# Minibinder substitutions against a RinA family activator

The target is a RinA family phage transcriptional activator from Lactobacillaceae.

Target sequence: MADYKDRILKAYFTGKMALAIKQRAFNVKHGHNTQDDINRGIHAQNTISRQAETQIAVIDGDPYINATREAMEYISEWLEVFDELDQQIIKLRYTGHSWVNIEQRLLISKSAGQRRLNESKTWLVLDNSYLLGIRS

Starting binder sequence: MVTQAERDAQRLEVRAAIRVKKSPRREKERALEEALRLVEALRPDVSDEVYEMAVKWLYRAAQ

This is the structural model for those sequences.
């Protein structure tokens, strides 16, 4: 079983976090629109304006979207600290490349690559509460 | 267990390491000293392992 950091990093680098934010924003938006009004074709300009303002406010206050965006920003900052080799190890590992593939591309041993990755992960402190896109 | 204090502390340490890494060569020693003082101030908020990694990455960022 991968630890929680592996699950989060995989979701970040494969684009699942970004996709989940978009899906959540769509669901939150449509959860505040009445389907009866939409189905009846109500198009009052004031109604459209209020729906847009309400949708923006709900998205801005959503704890799942906010926590996921914060985690993505933090991961991008954390990644920036490392040298190019470490960044490539992390990116390849969490985008589905095998260790054999990584060894050949980067000309490192598996043990050296695992050690560098583990050291990077040790300096990554994450909270998995409210994070979207990590459930697989 | 991850606390909000540990998350906040480590994020500050990461940002300090970025600042050291991006500093011009003549300023890196001063930037490193400032960053090390921050890491020492935050030591009660992080585990020994996180502290040791923060120090390691700060020296590497200063290279």
């Amino acid at each position: 079983m991968a630890d929680y950091k592996d699950r989060i990093l995989k979701a970040y680098f494969t684009g699942k976090m970004a996709l989940a934010i978009k899906q959540r924003a769509f669901n939150v938006k449509h959860g505040h629109n009445t389907q009866d009004d939409i189905n009846r074709g109500i198009h009052a300009q004031n109604t459209i304006s209020r729906q847009a303002e309400t949708q923006i406010a709900v998205i801005d206050g959503d704890p799942y979207i906010n926590a996921t965006r914060e985690a993505m920003e933090y991961i991008s900052e954390w990644l920036e600290v490392f040298d190019e080799l470490d960044q490539q190890i992390i990116k390849l590992r969490y985008t589905g490349h095998s260790w054999v593939n990584i060894e050949q591309r980067l000309l490192i041993s598996k043990s050296a690559g695992q050690r560098r990755l583990n050291e990077s992960k040790t300096w990554l402190v994450l909270d998995n509460s409210y994070l979207l896109g990590i459930r697989s | 267990m991850v606390t909000q204090a540990e998350r906040d502390a480590q994020r500050l340490e990461v940002r300090a390491a970025i600042r050291v890494k991006k500093s011009p060569r003549r300023e890196k020693e001063r930037a490193l000293e400032e960053a090390l003082r921050l890491v020492e101030a935050l030591r009660p908020d992080v585990s020994d392992e996180v502290y040791e990694m923060a120090v390691k990455w700060l020296y590497r960022a200063a290279q």

All structures and binding outcomes here are computed predictions, with no measurements behind them.

Variant 1. True or false: with p.Trp57Arg, predicted binding falls below that of the reference, the best design so far (initially the starting binder). Result: True, it falls. Trp57, in binder helix 3, rests against target Phe82 and Trp123. With arginine, no reliable binding pose emerges, suggesting that a charge suits this aromatic patch poorly. Substitutions carry forward only when they improve on the reference, so this one is dropped.

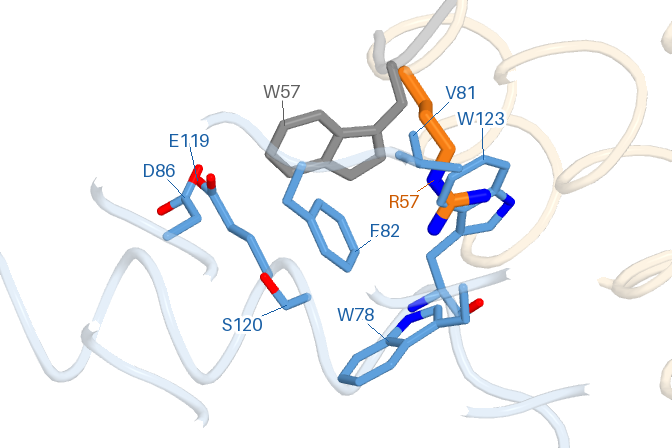
p.Trp57Arg is overlaid on the reference pose, with the old side chain gray, the new one orange and target residues, including Phe82 and Trp123, blue. The close-ups each come from a single predicted structure, whose polar contacts are dashed; the discussion ignores those that don't recur across predictions.

Variant 2. Quick check on p.Val14Thr: predicted gain, loss, or wash? Result: Loss. Val14, in binder helix 1, nestles among target Tyr74, Glu77, Trp78 and Trp123. Threonine is similar in size but loses both tryptophans, so its hydroxyl probably fits this largely nonpolar spot badly.

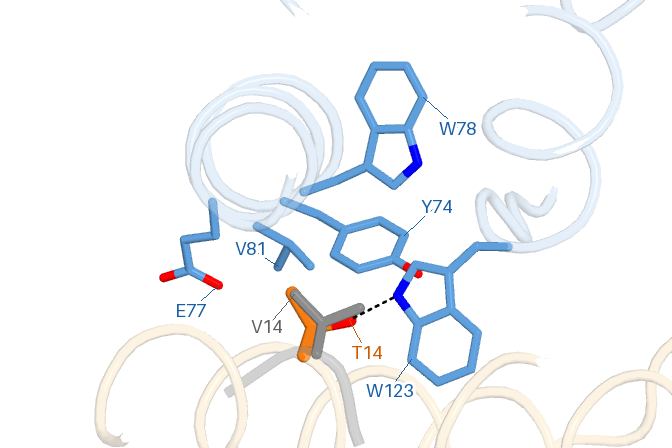
p.Val14Thr is shown among target Tyr74, Glu77, Trp78 and Trp123.

Variant 3. Does the variant with p.Arg15Tyr and p.Lys21Asp lose predicted affinity? Result: Yes, by a large margin. In binder helix 1, Arg15 forms a salt bridge with target Glu77, while Lys21 hydrogen-bonds to the target backbone at Glu80 and Phe82. The variant cannot be placed with confidence. Making the binder more negative beside an acidic surface is a plausible cause, though the two effects cannot be separated.

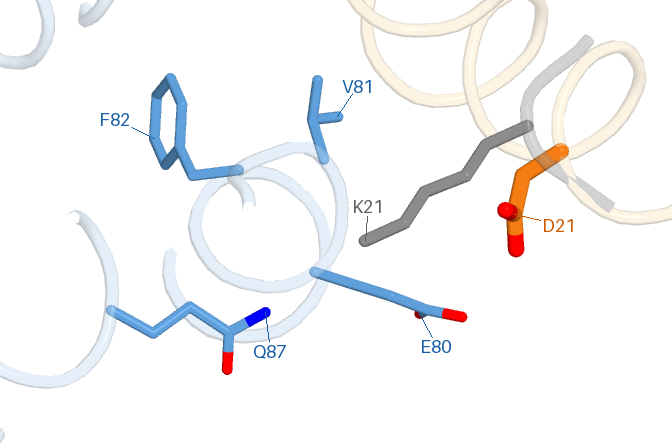
p.Lys21Asp is overlaid on the reference pose near target Glu80, Val81 and Phe82.

Variant 4. True or false: with p.Val2Met, the binder is expected to bind less well than the reference. Result: True. Val2, in the binder's opening loop, lies against target Val125 and Leu126, whereas methionine only grazes Leu126. Binder Gln10 also loses its hydrogen bond to the backbone of target Trp123. The compact valine may seat this end better.

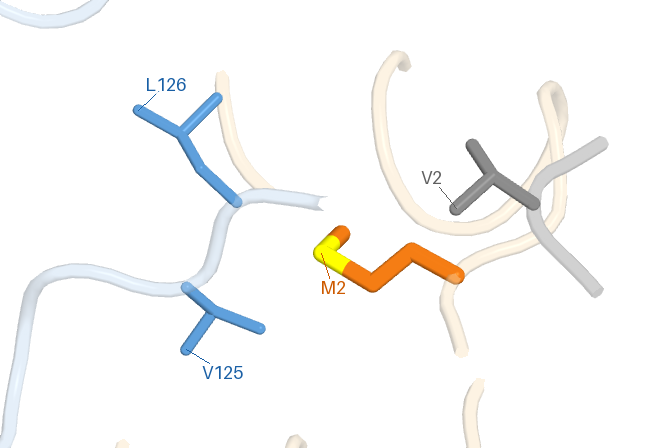
p.Val2Met appears beside target Val125 and Leu126, with the reference overlaid on the new pose.

Variant 5. For p.Glu6Asp with p.Glu49Gln, is the prediction a gain, loss, or wash? Result: Loss. Shortening Glu6 in binder helix 1 removes its contact with target Val125, while position 49 in helix 3 still meets target Thr122. Reduced reach may matter, but so may the charge removed at 49.

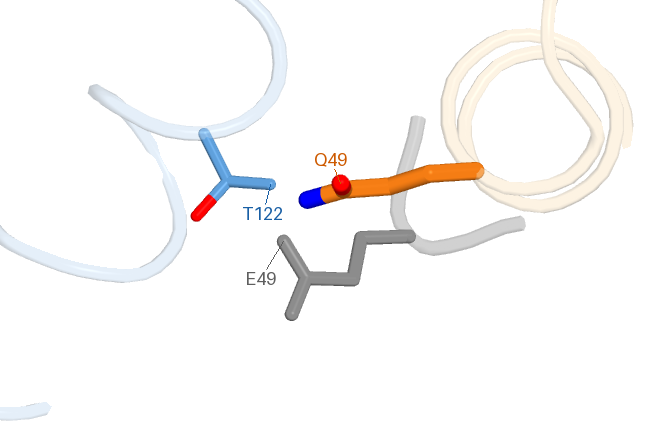
p.Glu49Gln is shown next to target Thr122.

Variant 6. Do p.Val14Tyr and p.Ile18His together cost predicted affinity? Result: Yes, a great deal. Binder Val14 sits among the target's aromatic rings, and Ile18, a turn along, covers target Glu77, Glu80 and Val81. No dependable pose remains. Crowding by tyrosine, the polarity of histidine, or both could be responsible.

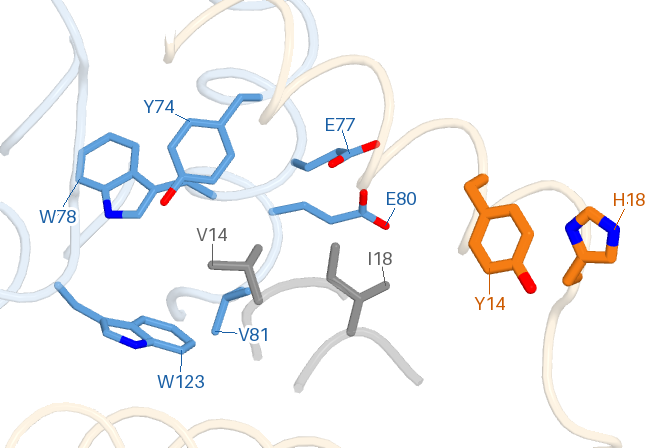
p.Val14Tyr and p.Ile18His are overlaid on the reference pose near target Tyr74, Trp78, Val81 and Trp123.

Variant 7. True or false: p.Ala54Lys weakens modelled binding. Result: True. Ala54, in binder helix 3, sets its methyl group against target Trp123. Lysine leaves the binder's placement uncertain, perhaps because there is little room for a long side chain.

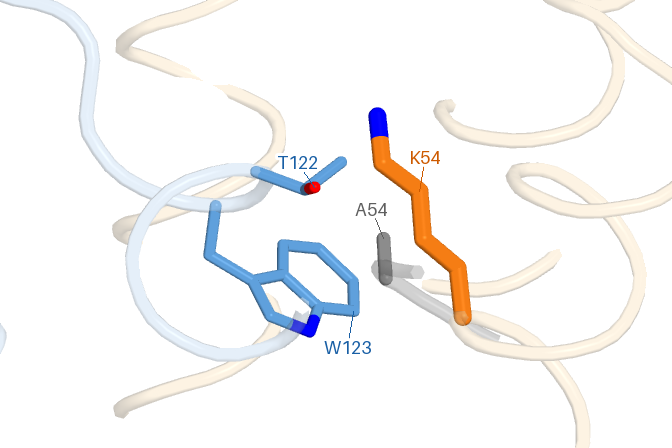
p.Ala54Lys appears with target Thr122 and Trp123.

Variant 8. Quick check on p.Ala54Ile: computed gain, loss, or wash? Result: Loss. Isoleucine keeps the binder nonpolar opposite target Trp123, yet it too gives no trustworthy pose. Since charged and hydrophobic replacements both fare worse than alanine, size is the likelier constraint.

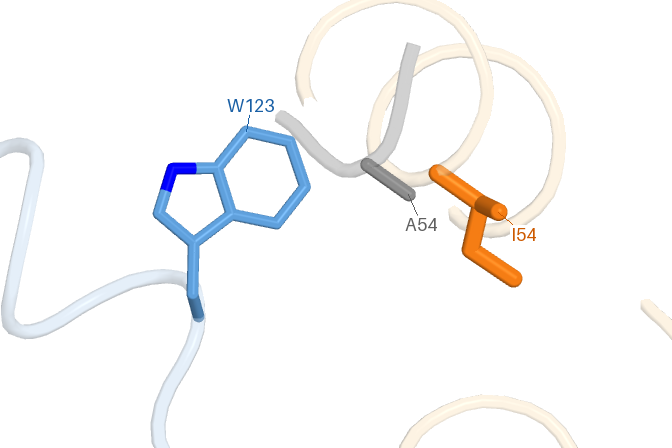
p.Ala54Ile is shown beside target Trp123.

Variant 9. Does the variant with p.Met53Phe and p.Trp57Val lose predicted affinity? Result: Yes. In binder helix 3, Met53 touches target Glu119, Thr122 and Trp123; phenylalanine trades Thr122 for Phe82. Valine at binder position 57 meets target Val81 instead of Phe82 and Trp123. The new ring may not make up for the missing tryptophan, but neither substitution is tested alone.

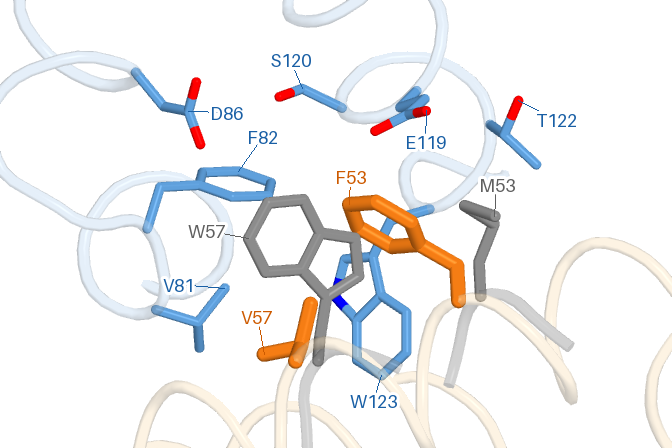
p.Met53Phe and p.Trp57Val appear with target Val81, Phe82, Glu119 and Trp123.

Variant 10. True or false: with p.Lys21Arg and p.Arg60Lys, predicted binding falls short of the reference. Result: True. Binder position 21 keeps its hydrogen bonds to the target backbone but loses target Val81. In binder helix 3, Arg60 pairs with target Asp83 and Asp86, whereas lysine reaches only Asp86. Both charges are preserved, so side-chain shape seems to matter.

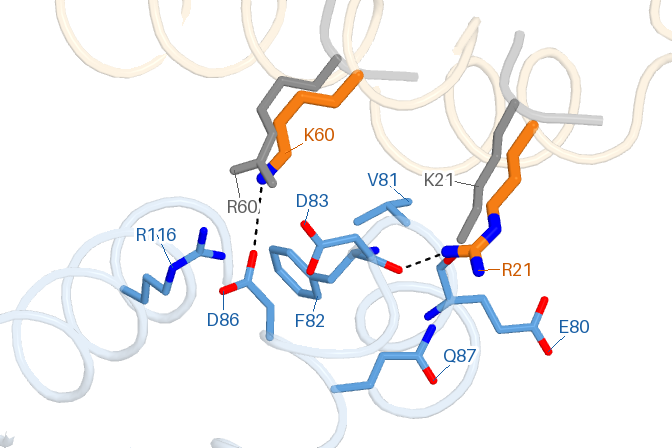
p.Lys21Arg and p.Arg60Lys are shown with target Glu80, Val81, Phe82, Asp83 and Asp86.

Variant 11. Is p.Arg11Phe a predicted gain, loss, or wash? Result: Loss. Arg11, in binder helix 1, forms salt bridges with target Glu73 and Glu77 and leans on Tyr74. The variant has no well-defined pose, plausibly because phenylalanine cannot replace those charge pairs.

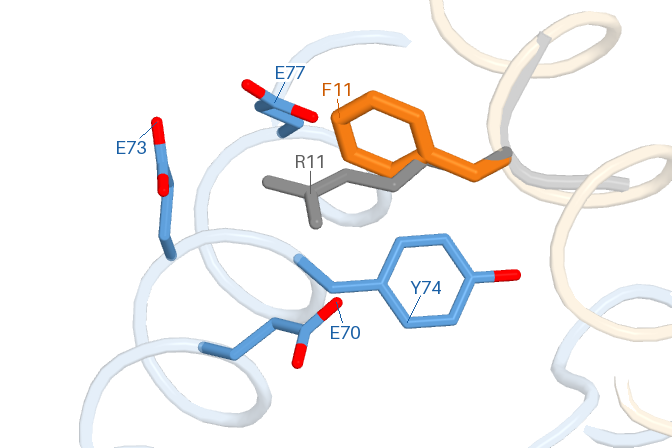
p.Arg11Phe is overlaid on the reference pose near target Glu70, Glu73, Tyr74 and Glu77.

Variant 12. Does the variant with p.Met1His and p.Met53Ala lose predicted affinity? Result: No, it gains affinity and becomes the reference. Binder position 1, in the opening loop, makes no lasting target contact before or after. Binder Ala53 keeps target Trp123 while giving up Glu119 and Thr122. A smaller residue may let helix 3 settle more comfortably, but the contacts do not explain the gain, and neither substitution can take sole credit.

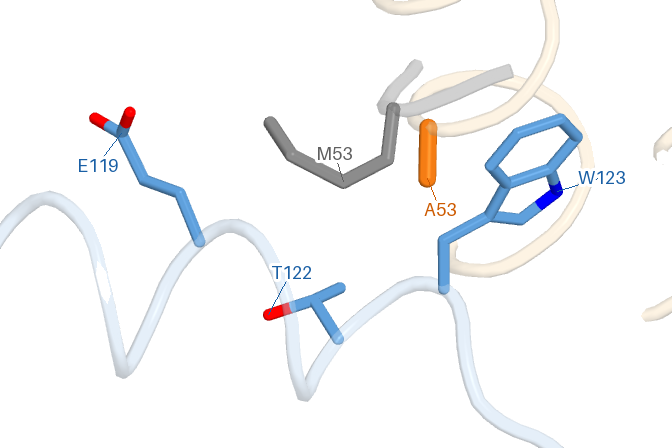
p.Met53Ala appears with target Glu119, Thr122 and Trp123.

Variant 13. True or false: on this new reference, p.Trp57Arg reduces predicted binding. Result: True, sharply. Binder Trp57 now lies against target Phe82, Glu119 and Trp123. Although arginine could in principle pair with the glutamate, it again yields no reliable pose, which points to the value of a broad aromatic ring.

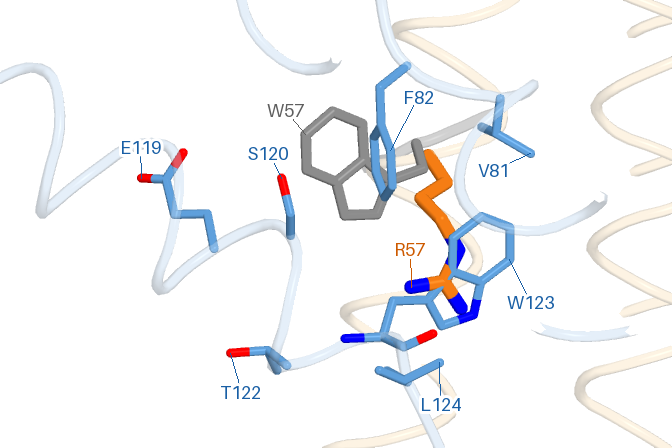
p.Trp57Arg is overlaid on the reference pose near target Phe82, Glu119 and Trp123.

Variant 14. Quick check on p.Gln10Ile with p.Ala53Tyr: modelled gain, loss, or wash? Result: A large loss. Gln10, in binder helix 1, hydrogen-bonds to target Tyr74 and the backbone of Trp123 and Val125. Isoleucine keeps the packing on the latter two but cannot form those bonds. Binder position 53 exchanges target Trp123 for Glu119 and Thr122. Lost polarity at 10 or added bulk at 53 could be to blame.

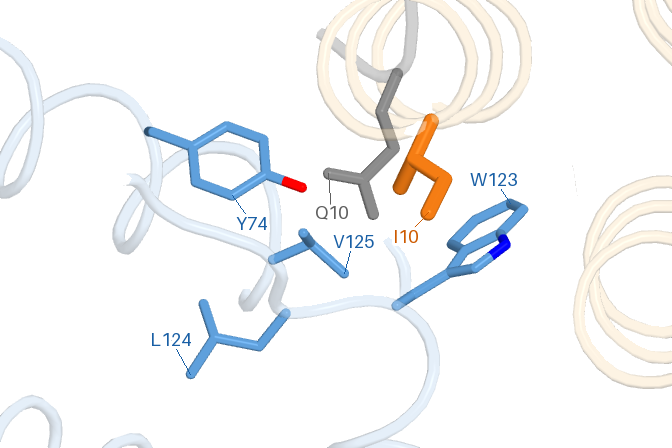
p.Gln10Ile is shown with target Tyr74, Trp123 and Val125.

Variant 15. Does the p.Lys21Arg variant lose predicted affinity? Result: Yes. Binder Lys21 hydrogen-bonds to the target backbone at Glu80 and Phe82. Arginine adds packing against target Val81 and Phe82 but drops the Glu80 bond. Lysine's compact amino group may fit this backbone site better.

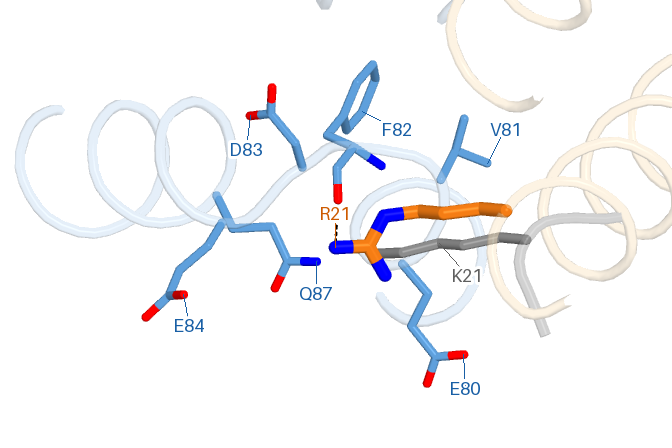
p.Lys21Arg appears beside target Glu80, Val81 and Phe82.

Variant 16. True or false: with p.Gln10Ser, the binder is expected to bind less well than the reference. Result: False; predicted binding is far better, and this becomes the reference. Serine gives up glutamine's bonds to the target backbone but keeps the hydrogen bond to target Tyr74 and now lies against that residue. Binder Val14 gains contact with target Trp78, and binder Val50 with target Val125. A short polar side chain may let the surrounding nonpolar surfaces close together.

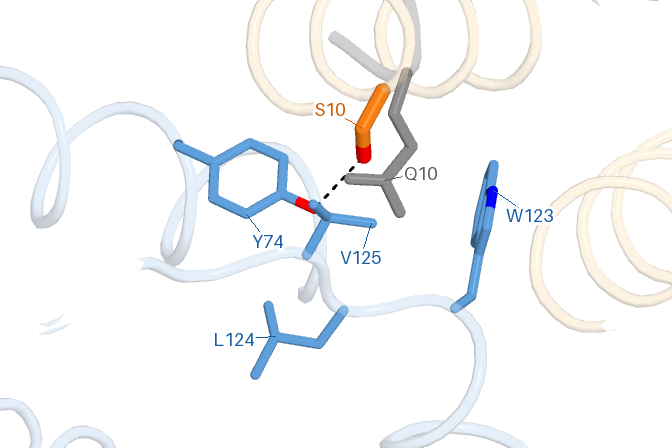
p.Gln10Ser is shown with target Tyr74, Trp123 and Val125.

Variant 17. Is p.Lys21Gly a computed gain, loss, or wash? Result: A large loss. Glycine removes the binder's hydrogen bonds to the backbone of target Glu80 and Phe82, along with lysine's packing against Val81. This probably releases an anchor, and glycine may also loosen the helix.

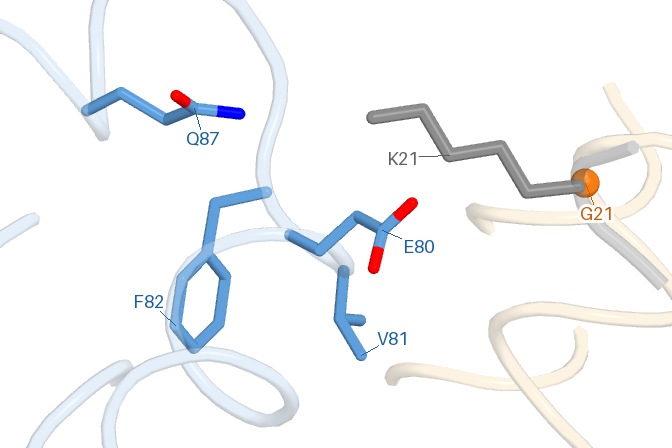
p.Lys21Gly appears near target Glu80, Val81 and Phe82.

Variant 18. Does the p.Arg15Tyr variant lose predicted affinity? Result: Yes, heavily. Binder position 15 still touches target Glu77, but a neutral hydrogen bond replaces the salt bridge, suggesting that the charge matters. Binder Ser10 and Glu49 also lose their packing against target Tyr74 and Thr122, respectively.

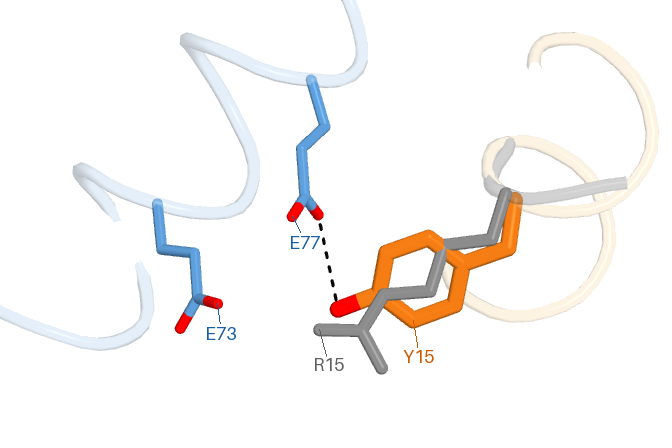
p.Arg15Tyr is shown with target Glu73 and Glu77.

Variant 19. True or false: p.Glu13Arg with p.Glu49Pro weakens modelled binding. Result: True, greatly. Position 13, in binder helix 1, only brushes the target either way, while proline at 49 keeps little of the contact with target Thr122. Binder Ile18 and Lys21 both lose target Val81. Proline may distort helix 3 and shift the interface, although its effect is not isolated.

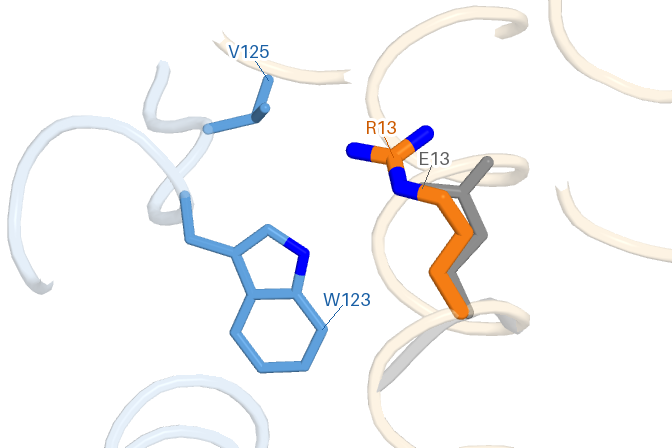
p.Glu13Arg appears near target Trp123 and Val125.

The best design overall is variant 16, which carries p.Met1His, p.Gln10Ser and p.Met53Ala. It is predicted to bind far better than the starting binder, with a confidently modelled interface.

Final sequence: HVTQAERDASRLEVRAAIRVKKSPRREKERALEEALRLVEALRPDVSDEVYEAAVKWLYRAAQ

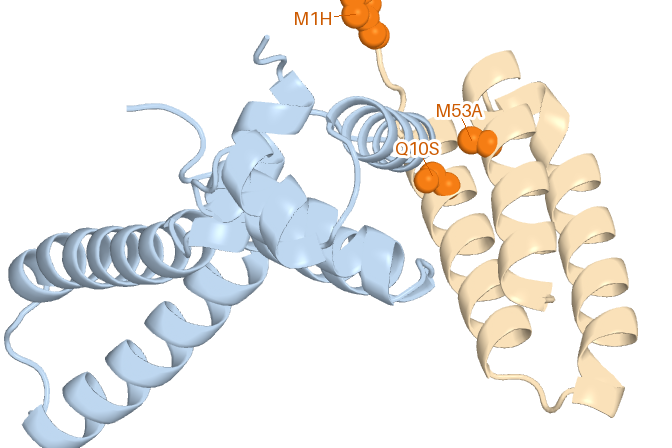
The final complex shows the target in pale blue and the binder in pale orange, with side chains that differ from the start as orange spheres.

For this target, the predictions favor a nonpolar center bordered by positive charges, presented by binder helices 1 and 3. At the center, binder Val14 supplies a compact hydrophobic group against target Trp78 and Trp123, binder Ile18 covers target Val81, and binder Trp57 lays a large ring against target Phe82 and Trp123. At the border, binder Arg11 and Arg15 pair with target Glu70, Glu73 and Glu77, while lysine is preferred at binder position 21 for reaching the target backbone.

The predictions also favor small binder residues near target Trp123: serine at 10, which still hydrogen-bonds to target Tyr74, alanine at 54 and, less certainly, alanine at 53. They argue against enlarging 54, adding polarity at 14, putting a charge at 57, replacing the basic residues at 11, 15 or 21 and, tentatively, introducing proline into helix 3.